Researcher: What does the starting design look like on its target? It is a 63-residue minibinder against a DUF2262 domain-containing protein from Planctomycetia.

Target: MGGSKVNTKFDGIHWDEHFQTFVADRNFNGQTVGFTFDTNQIRSDELLASLTPTANRIWMTHNSWFKKFRDFVAADRLSQFRTLLSQEDPPQTITAKQIRDSLICPYMITIRPLDDSDTVRIDFNGGGHDWGGSDTRLSDYHVEASATIEDGFDDATIYTY

Starting binder: MEPKYVTAYKRNGEWVVEPNEDVKDYSLIVDELIELIKETDDPELKDALKRALALAMHKARKQ

The predicted pose of the binder on its target:
Amino acid sequence: MGGSKVNTKFDGIHWDEHFQTFVADRNFNGQTVGFTFDTNQIRSDELLASLTPTANRIWMTHNSWFKKFRDFVAADRLSQFRTLLSQEDPPQTITAKQIRDSLICPYMITIRPLDDSDTVRIDFNGGGHDWGGSDTRLSDYHVEASATIEDGFDDATIYTY
Amino acid sequence: MEPKYVTAYKRNGEWVVEPNEDVKDYSLIVDELIELIKETDDPELKDALKRALALAMHKARKQ
Repeated sequence: MGGSKVNTKFDGIHWDEHFQTFVADRNFNGQTVGFTFDTNQIRSDELLASLTPTANRIWMTHNSWFKKFRDFVAADRLSQFRTLLSQEDPPQTITAKQIRDSLICPYMITIRPLDDSDTVRIDFNGGGHDWGGSDTRLSDYHVEASATIEDGFDDATIYTY
Repeated sequence: MEPKYVTAYKRNGEWVVEPNEDVKDYSLIVDELIELIKETDDPELKDALKRALALAMHKARKQ
């Protein structure tokens, strides 16, 4: 196994008839991280096979990818988070560290093709976790950050629950 | 709670969250998932609902 690259299957993928997508689960420190493989609602092993190498790379290096996720979102969205929290009753504030601490891992990662063929896009979805409930400031927010393997993250969006 | 558009149940000790078979409008599923997330105190169920919400939001954007 040493220095050879094996195209390792991403185990546990199945077709979800209700969402019309391929899905698999992974566990990170007791939390489920869902993987979704977007084949444009087509149940095709060939289309799936084009996405699984990317998912395997992300999972094999997930500590690095999770750090990229939280660092990017905290840097890119700090100002928007502060604006949103300042509008709450009572008004709240937040630091970049507190954002990073609430995004330790995503709860879902989506792998999808780009129209220009060989590149896949990766979406991380995360939010404030109620990990024993000590800081719930971000629990009403859902974050989606997008990346490619080559360039890392370049976009993040905040959604309100 | 008695949801109209989404079913949540345990399978092998893990929460499964699915849109109901007869529901075609993912916007309705999104709205109900948001309500369920706000009402749920169980952190494992809340996490499963959030994963379903991300899928439903993706579908709603494409419909």

Modeller: Every structure here, and every gain, loss or unchanged result, is a computed estimate rather than a measurement. The binder's second helix lies across the target's strands. Its Ala54 and Leu55 meet target Met108, and its Met57 rests on target Tyr159. Further along, binder His58 and Lys62 engage target Asp38, while binder Arg61 forms a salt bridge with target Glu144. Binder Ile34, Ile37, Lys38, Lys50 and Leu53 gather around target Tyr161, and the binder's second strand meets a target loop carrying His18 and Phe19.

Researcher: The first round is Pro19→Arg + Arg61→Ile. Does that make it a weaker binder?

Modeller: Yes, it is predicted to be weaker. Binder Pro19 lies against target His18 and Phe19; arginine keeps the Phe19 contact and hydrogen-bonds to the His18 backbone. Binder Ile61 trades the salt bridge with target Glu144 for contact with target His142 and Tyr159. The pose shifts, and new salt bridges elsewhere apparently fail to compensate. Either mutation could be responsible, and neither is kept.

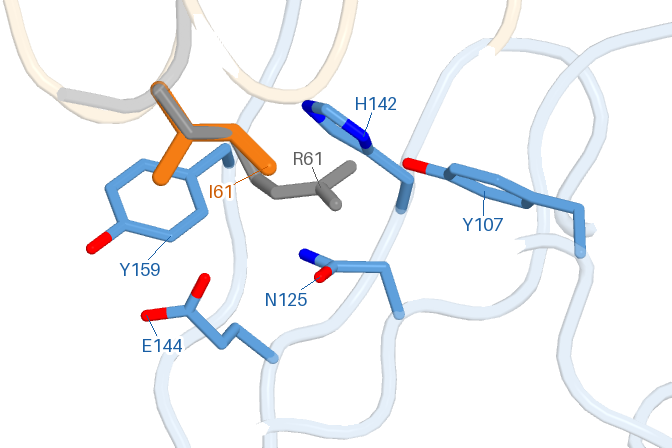
Arg61→Ile near target His142, Glu144 and Tyr159, with the old binder laid onto the new pose, the old side chain gray, the new one orange and target residues blue. The close-ups each come from a single predicted structure, whose polar contacts are dashed; only those that persist from model to model count as bonds in the text.

Researcher: Is binding diminished in the Met57→Asp variant?

Modeller: Yes, the prediction has it diminished. Methionine lies against target Tyr159, whereas aspartate only grazes target Tyr161, and binder Ile37 and Lys50 lose their hold on that residue. A short, charged side chain is probably a poor substitute for a long, nonpolar one on this aromatic surface.

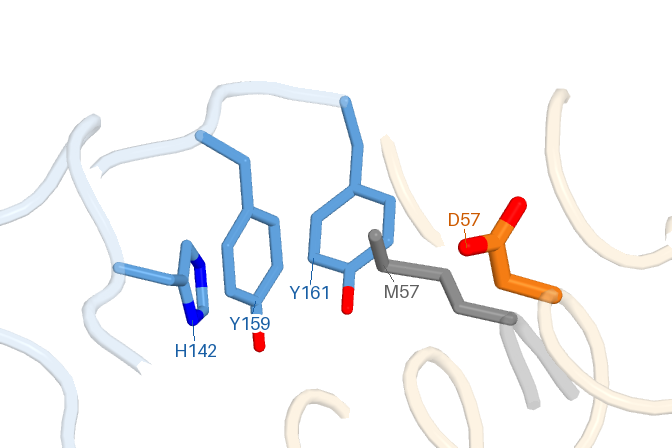
Met57→Asp beside target His142, Tyr159 and Tyr161.

Researcher: Would Val17→Trp be worth keeping for binding?

Modeller: No, predicted binding declines. Binder Val17, on the second strand, only brushes target Phe19. The tryptophan variant cannot be placed reliably on the target, so there are no new contacts to explain the result.

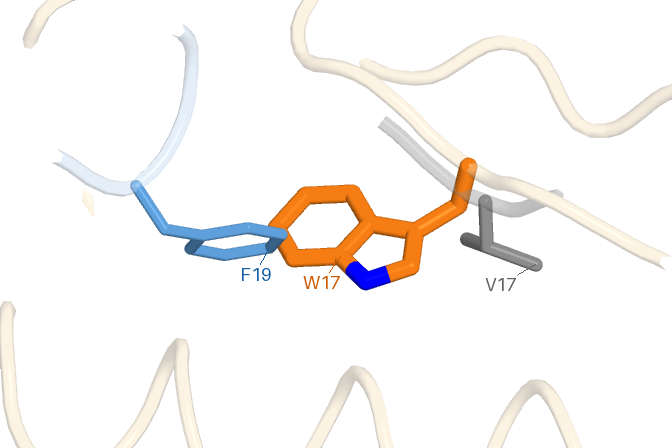
Val17→Trp near target Phe19, with the variant laid onto the earlier pose.

Researcher: Does Met57→Asn leave affinity intact?

Modeller: No, computed affinity drops. Asparagine gives up target Tyr159 and finds no lasting partner, while binder Lys50 and Arg51 come away from target Tyr107. Since neutral asparagine and charged aspartate both lose, the likely common problem is the missing length and nonpolar surface of methionine.

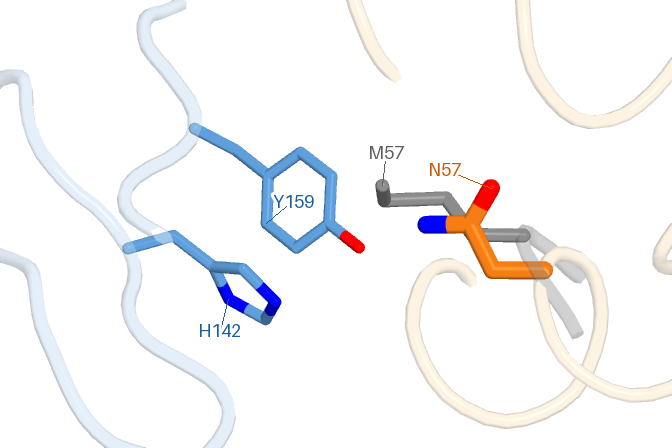
Met57→Asn beside target His142 and Tyr159.

Researcher: Gain, loss or no change from Leu53→Ala?

Modeller: A predicted loss. Leucine on the second helix presses against target Tyr161, which alanine hardly reaches. The pose shifts, binder Lys50 also leaves that tyrosine, and binder Tyr26 loses its hydrogen bond to the backbone of target His18. Leucine's bulk seems to help seat the binder.

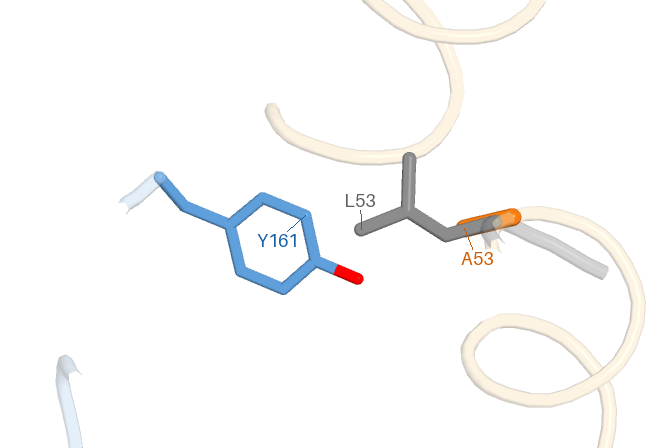
Leu53→Ala next to target Tyr161.

Researcher: Can you tell me whether Lys38→Val weakens the binder?

Modeller: Yes, modelled binding is weaker. Lysine reaches from the first helix to target Tyr161, while valine makes no consistent contact. Lysine's long hydrocarbon stem can lie along an aromatic ring, and valine is probably too short to do so here.

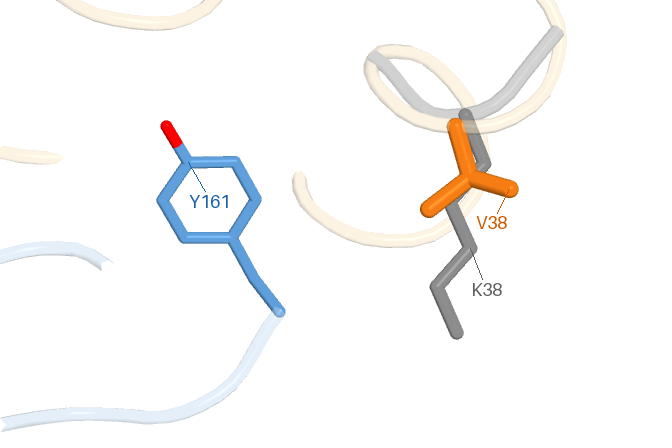
Lys38→Val next to target Tyr161.

Researcher: Is binding reduced with Arg51→Lys + Met57→Arg?

Modeller: Yes, it is expected to be reduced. Binder Arg51 normally touches target Thr32 and Tyr107, and binder Met57 touches target Tyr159. The variant has no dependable placement, so neither mutation can be singled out. The starting sequence remains the best design so far.

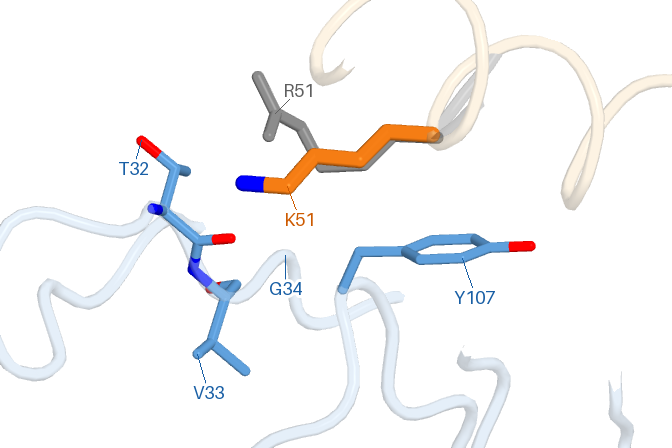
Arg51→Lys near target Thr32 and Tyr107, with the variant laid onto the earlier pose.

Researcher: If Ile34→Met were adopted, would it be worth keeping?

Modeller: Yes, predicted binding improves, and it is carried forward. Both side chains reach target Tyr161 from the first helix, but unbranched, flexible methionine may fit the ring more comfortably. Elsewhere, binder Lys59 exchanges a hydrogen bond to the backbone of target Gln20 for one to target Gln41. The contacts alone don't settle the reason for the gain.

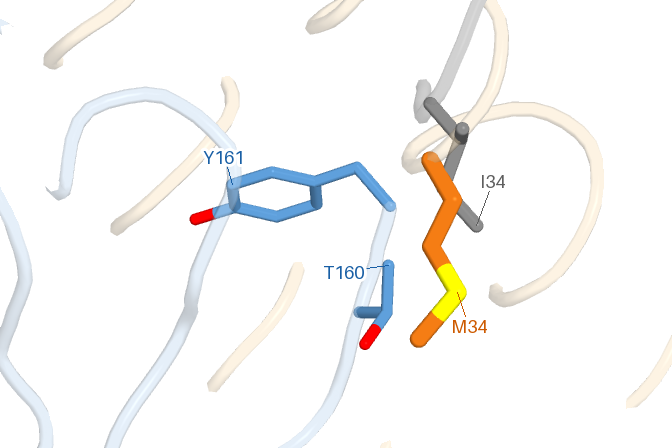
Ile34→Met beside target Thr160 and Tyr161.

Researcher: Is affinity preserved with Tyr26→Met + Ala54→Leu?

Modeller: No, computed affinity drops sharply. Binder Tyr26, on the first helix, hydrogen-bonds to the backbone of target His18 and leans on target Phe19; methionine does neither. Binder Leu54 retains alanine's contacts with target Met108 and Asn125 and adds target Tyr107, but binder Lys50 and Lys59 lose hydrogen bonds. The missing tyrosine, crowding by leucine, or both could be the cause.

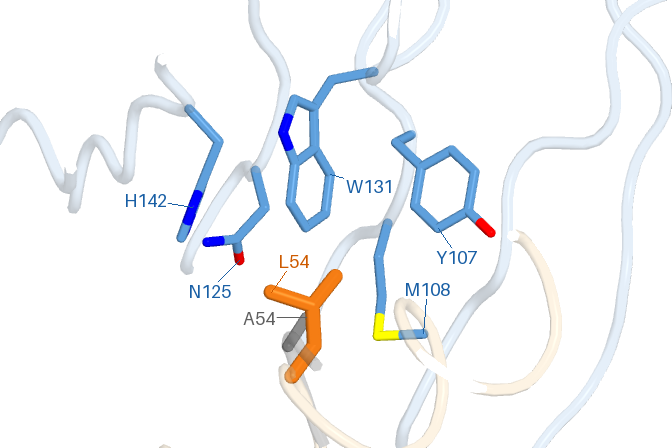
Ala54→Leu among target Tyr107, Met108 and Asn125.

Researcher: Is Lys38→Arg + Lys50→Arg a gain, a loss or neither?

Modeller: A large predicted loss, although both charges are conserved. Binder Arg38 only skims target Tyr161. Binder Arg50 stays against target Tyr107 and Gly128 but lacks lysine's contact with Tyr161 and its hydrogen bond to the Gly128 backbone. Binder Leu53 leaves Tyr161 too, which suggests that side-chain shape matters in this cluster.

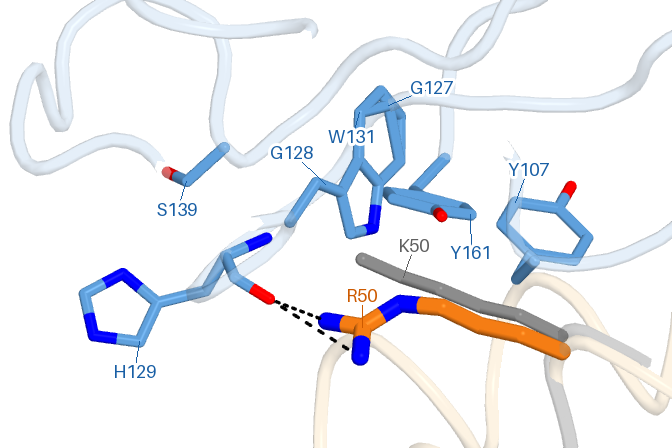
Lys50→Arg among target Tyr107, Gly128 and Tyr161.

Researcher: Does Glu18→Leu give a weaker binder?

Modeller: Yes, a much weaker one in the prediction. In the best design so far, binder Glu18 both touches target His18 and hydrogen-bonds to it. Leucine still touches it but cannot make the bond, and binder Tyr26 loses its own bond to that histidine's backbone. This target loop appears to prefer a polar partner here.

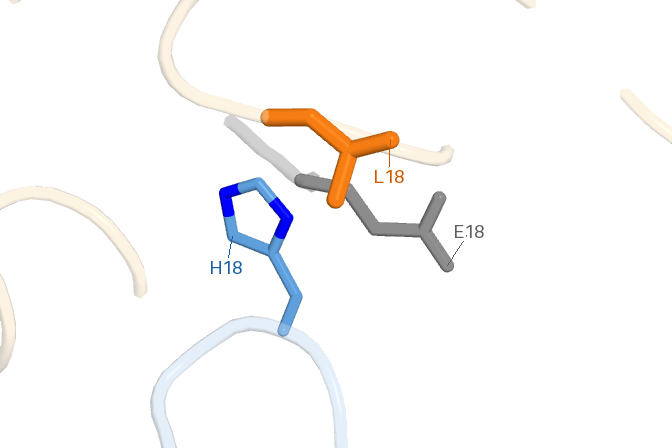
Glu18→Leu next to target His18.

Researcher: Is binding diminished by Asp47→Glu?

Modeller: No, it is predicted to be enhanced. Aspartate, early in the second helix, is only at the fringe of target Gln31, His129 and Trp131. Glutamate forms a hydrogen bond with His129. The charge is the same, so the extra methylene probably supplies the needed reach. Glu47 joins Met34 in the best design so far.

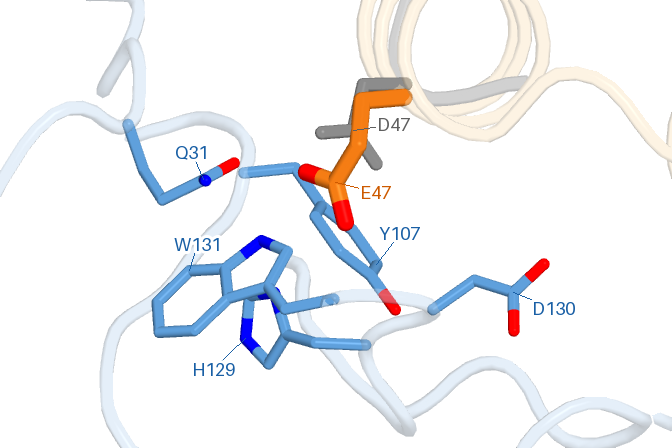
Asp47→Glu near target Gln31, His129 and Trp131.

Researcher: Would Glu18→Leu + Lys38→Phe be worth adopting?

Modeller: No, expected binding declines steeply. The pair removes the glutamate that bonds to target His18 and the lysine that lies along target Tyr161, and no trustworthy pose emerges. Glu18→Leu is already damaging alone, so this says little about phenylalanine.

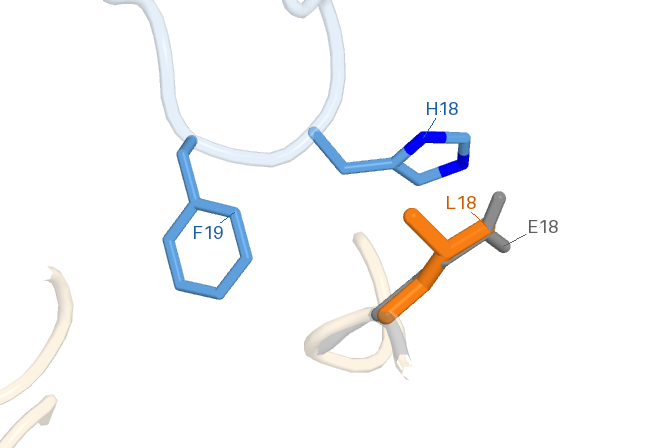
Glu18→Leu near target His18 and Phe19, with the variant laid onto the earlier pose.

Researcher: Does Arg51→Ile + Ala56→Val leave affinity intact?

Modeller: No, modelled affinity falls a long way. Beforehand, binder Arg51 spans target Thr32, Tyr107 and Met108, while binder Ala56 scarcely meets target Phe19. The variant's position is too uncertain to read contacts from. Both new residues branch close to the backbone, which might strain the second helix, but that is conjecture.

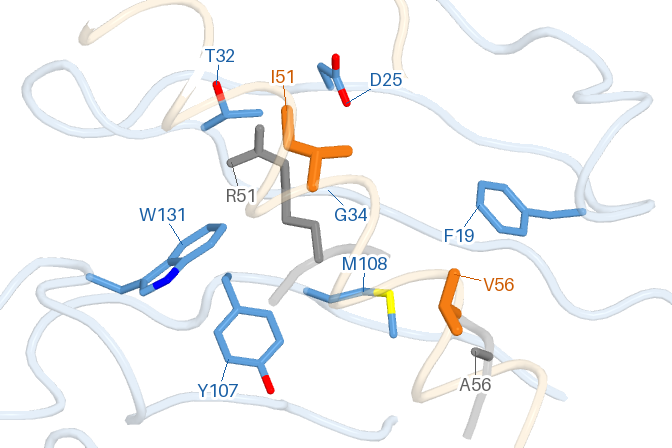
Arg51→Ile + Ala56→Val with target Phe19, Thr32, Tyr107 and Met108.

Researcher: Gain, loss or no change from Glu18→Gln + Lys59→Leu?

Modeller: A predicted gain, and both are carried forward. Binder Gln18 keeps the hydrogen bond to target His18, which suggests that this position needs a bonding group more than a charge. Binder Leu59 replaces lysine's hydrogen bonds to the target's Phe19 backbone and Gln41 with close packing against those residues, and leucine is a natural partner for a phenyl ring. Binder Tyr26 switches from target His18 and Phe19 to a hydrogen bond with Gln41. Neither mutation appears alone, so the credit belongs to the pair.

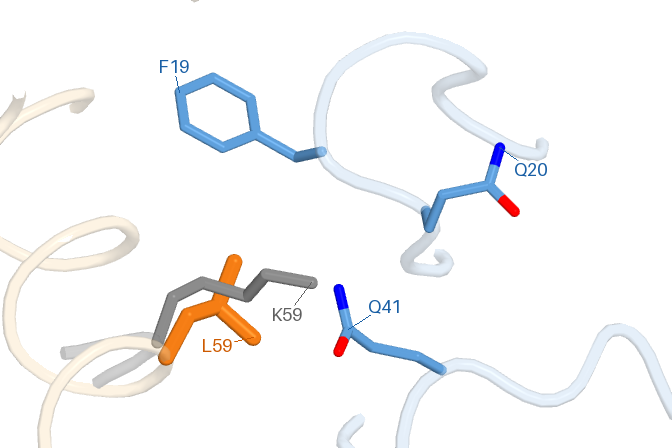
Lys59→Leu beside target Phe19, Gln20 and Gln41.

Researcher: Might Arg51→Phe + Leu55→Ile make the binder weaker?

Modeller: Yes, far weaker by prediction, and it adopts a different pose. Binder position 51 leaves target Thr32 and Tyr107 for the area around target Glu144 and Tyr159. Binder position 55 leaves target Phe19, Thr21 and Thr36 for target His142, Tyr159 and Tyr161. One or both of the original residues probably help hold the helix in its usual place.

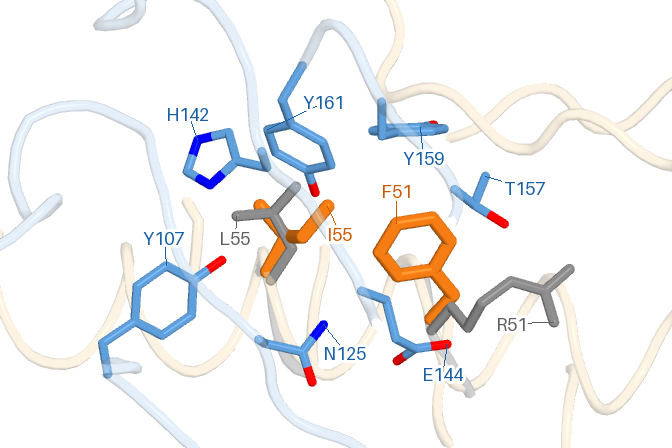
Arg51→Phe + Leu55→Ile near target His142, Glu144, Tyr159 and Tyr161, with the old binder laid onto the new pose.

Researcher: Is binding diminished in the Leu55→Trp variant?

Modeller: Yes, computed binding is greatly diminished. Tryptophan retains target Phe19 and Thr36 but loses target Thr21. Further along the helix, binder Lys62 loses its hydrogen bond to target Asn40 and its close fit against Asn40 and Asp38. The large ring may prop this end of the helix away from the target.

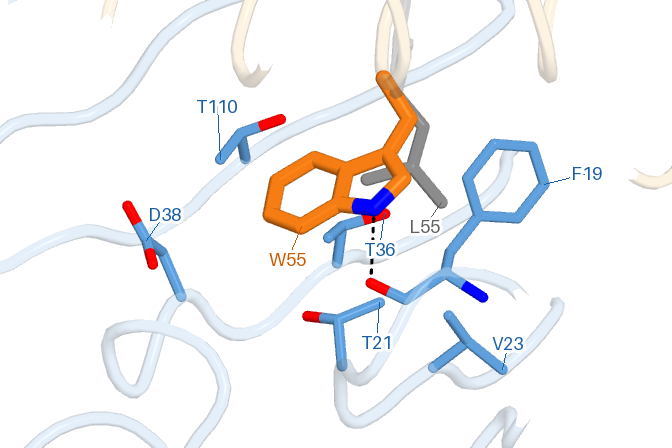
Leu55→Trp among target Phe19, Thr21, Thr36 and Asp38.

Researcher: Would Lys38→Arg by itself be worth keeping?

Modeller: Not especially; predicted binding barely changes, so lysine stays. Arginine lies against target Tyr161 as lysine does, consistent with a need for length that valine cannot meet. This points to Lys50→Arg, or the combination, as the trouble in the earlier pair, although the surrounding design has since changed.

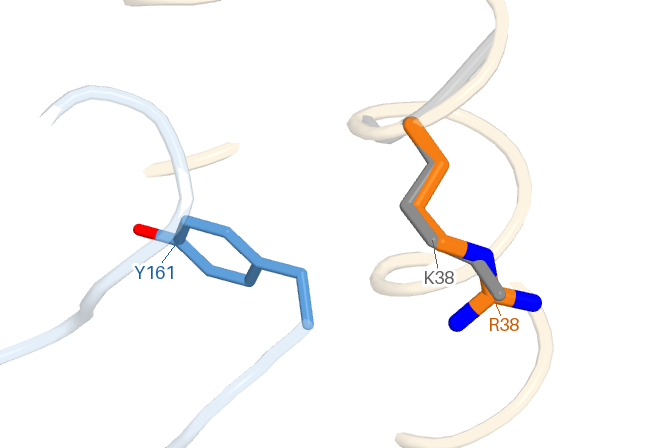
Lys38→Arg next to target Tyr161.

Researcher: Which design is best overall?

Modeller: The one carrying Glu18→Gln + Ile34→Met + Asp47→Glu + Lys59→Leu. It is predicted to bind far better than the start, and its interface is modelled with confidence.

Final binder: MEPKYVTAYKRNGEWVVQPNEDVKDYSLIVDELMELIKETDDPELKEALKRALALAMHLARKQ

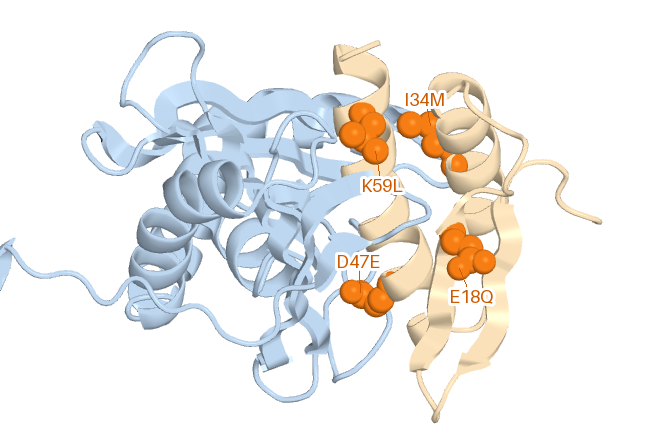
The whole final complex, with the target pale blue, the binder pale orange and side chains that differ from the start as orange spheres.

Researcher: What does this target want from a binder?

Modeller: The predictions favor a helix seated closely across the target's strands, with long side chains covering its exposed aromatic rings. On the binder, that means Met57 for target Tyr159, and Met34, Leu53 and lysine or arginine at 38 for target Tyr161. Near target Phe19 they favor binder Leu55, along with Leu59 when paired with Gln18.

Around that core, they favor polar groups with enough reach: binder Glu47 for target His129, and a hydrogen-bonding residue at binder position 18 for target His18. The best design also retains Tyr26, Lys50, Arg51, Ala54 and Arg61, though these are changed only in pairs. Binder His58 and Lys62 engage target Asp38 and are never varied.

The predictions argue against shortening binder positions 38, 53 or 57, putting leucine at 18, or placing tryptophan at 17 or 55. Even substitutions that conserve charge deserve care, since their predicted effects here range from a gain to a large loss.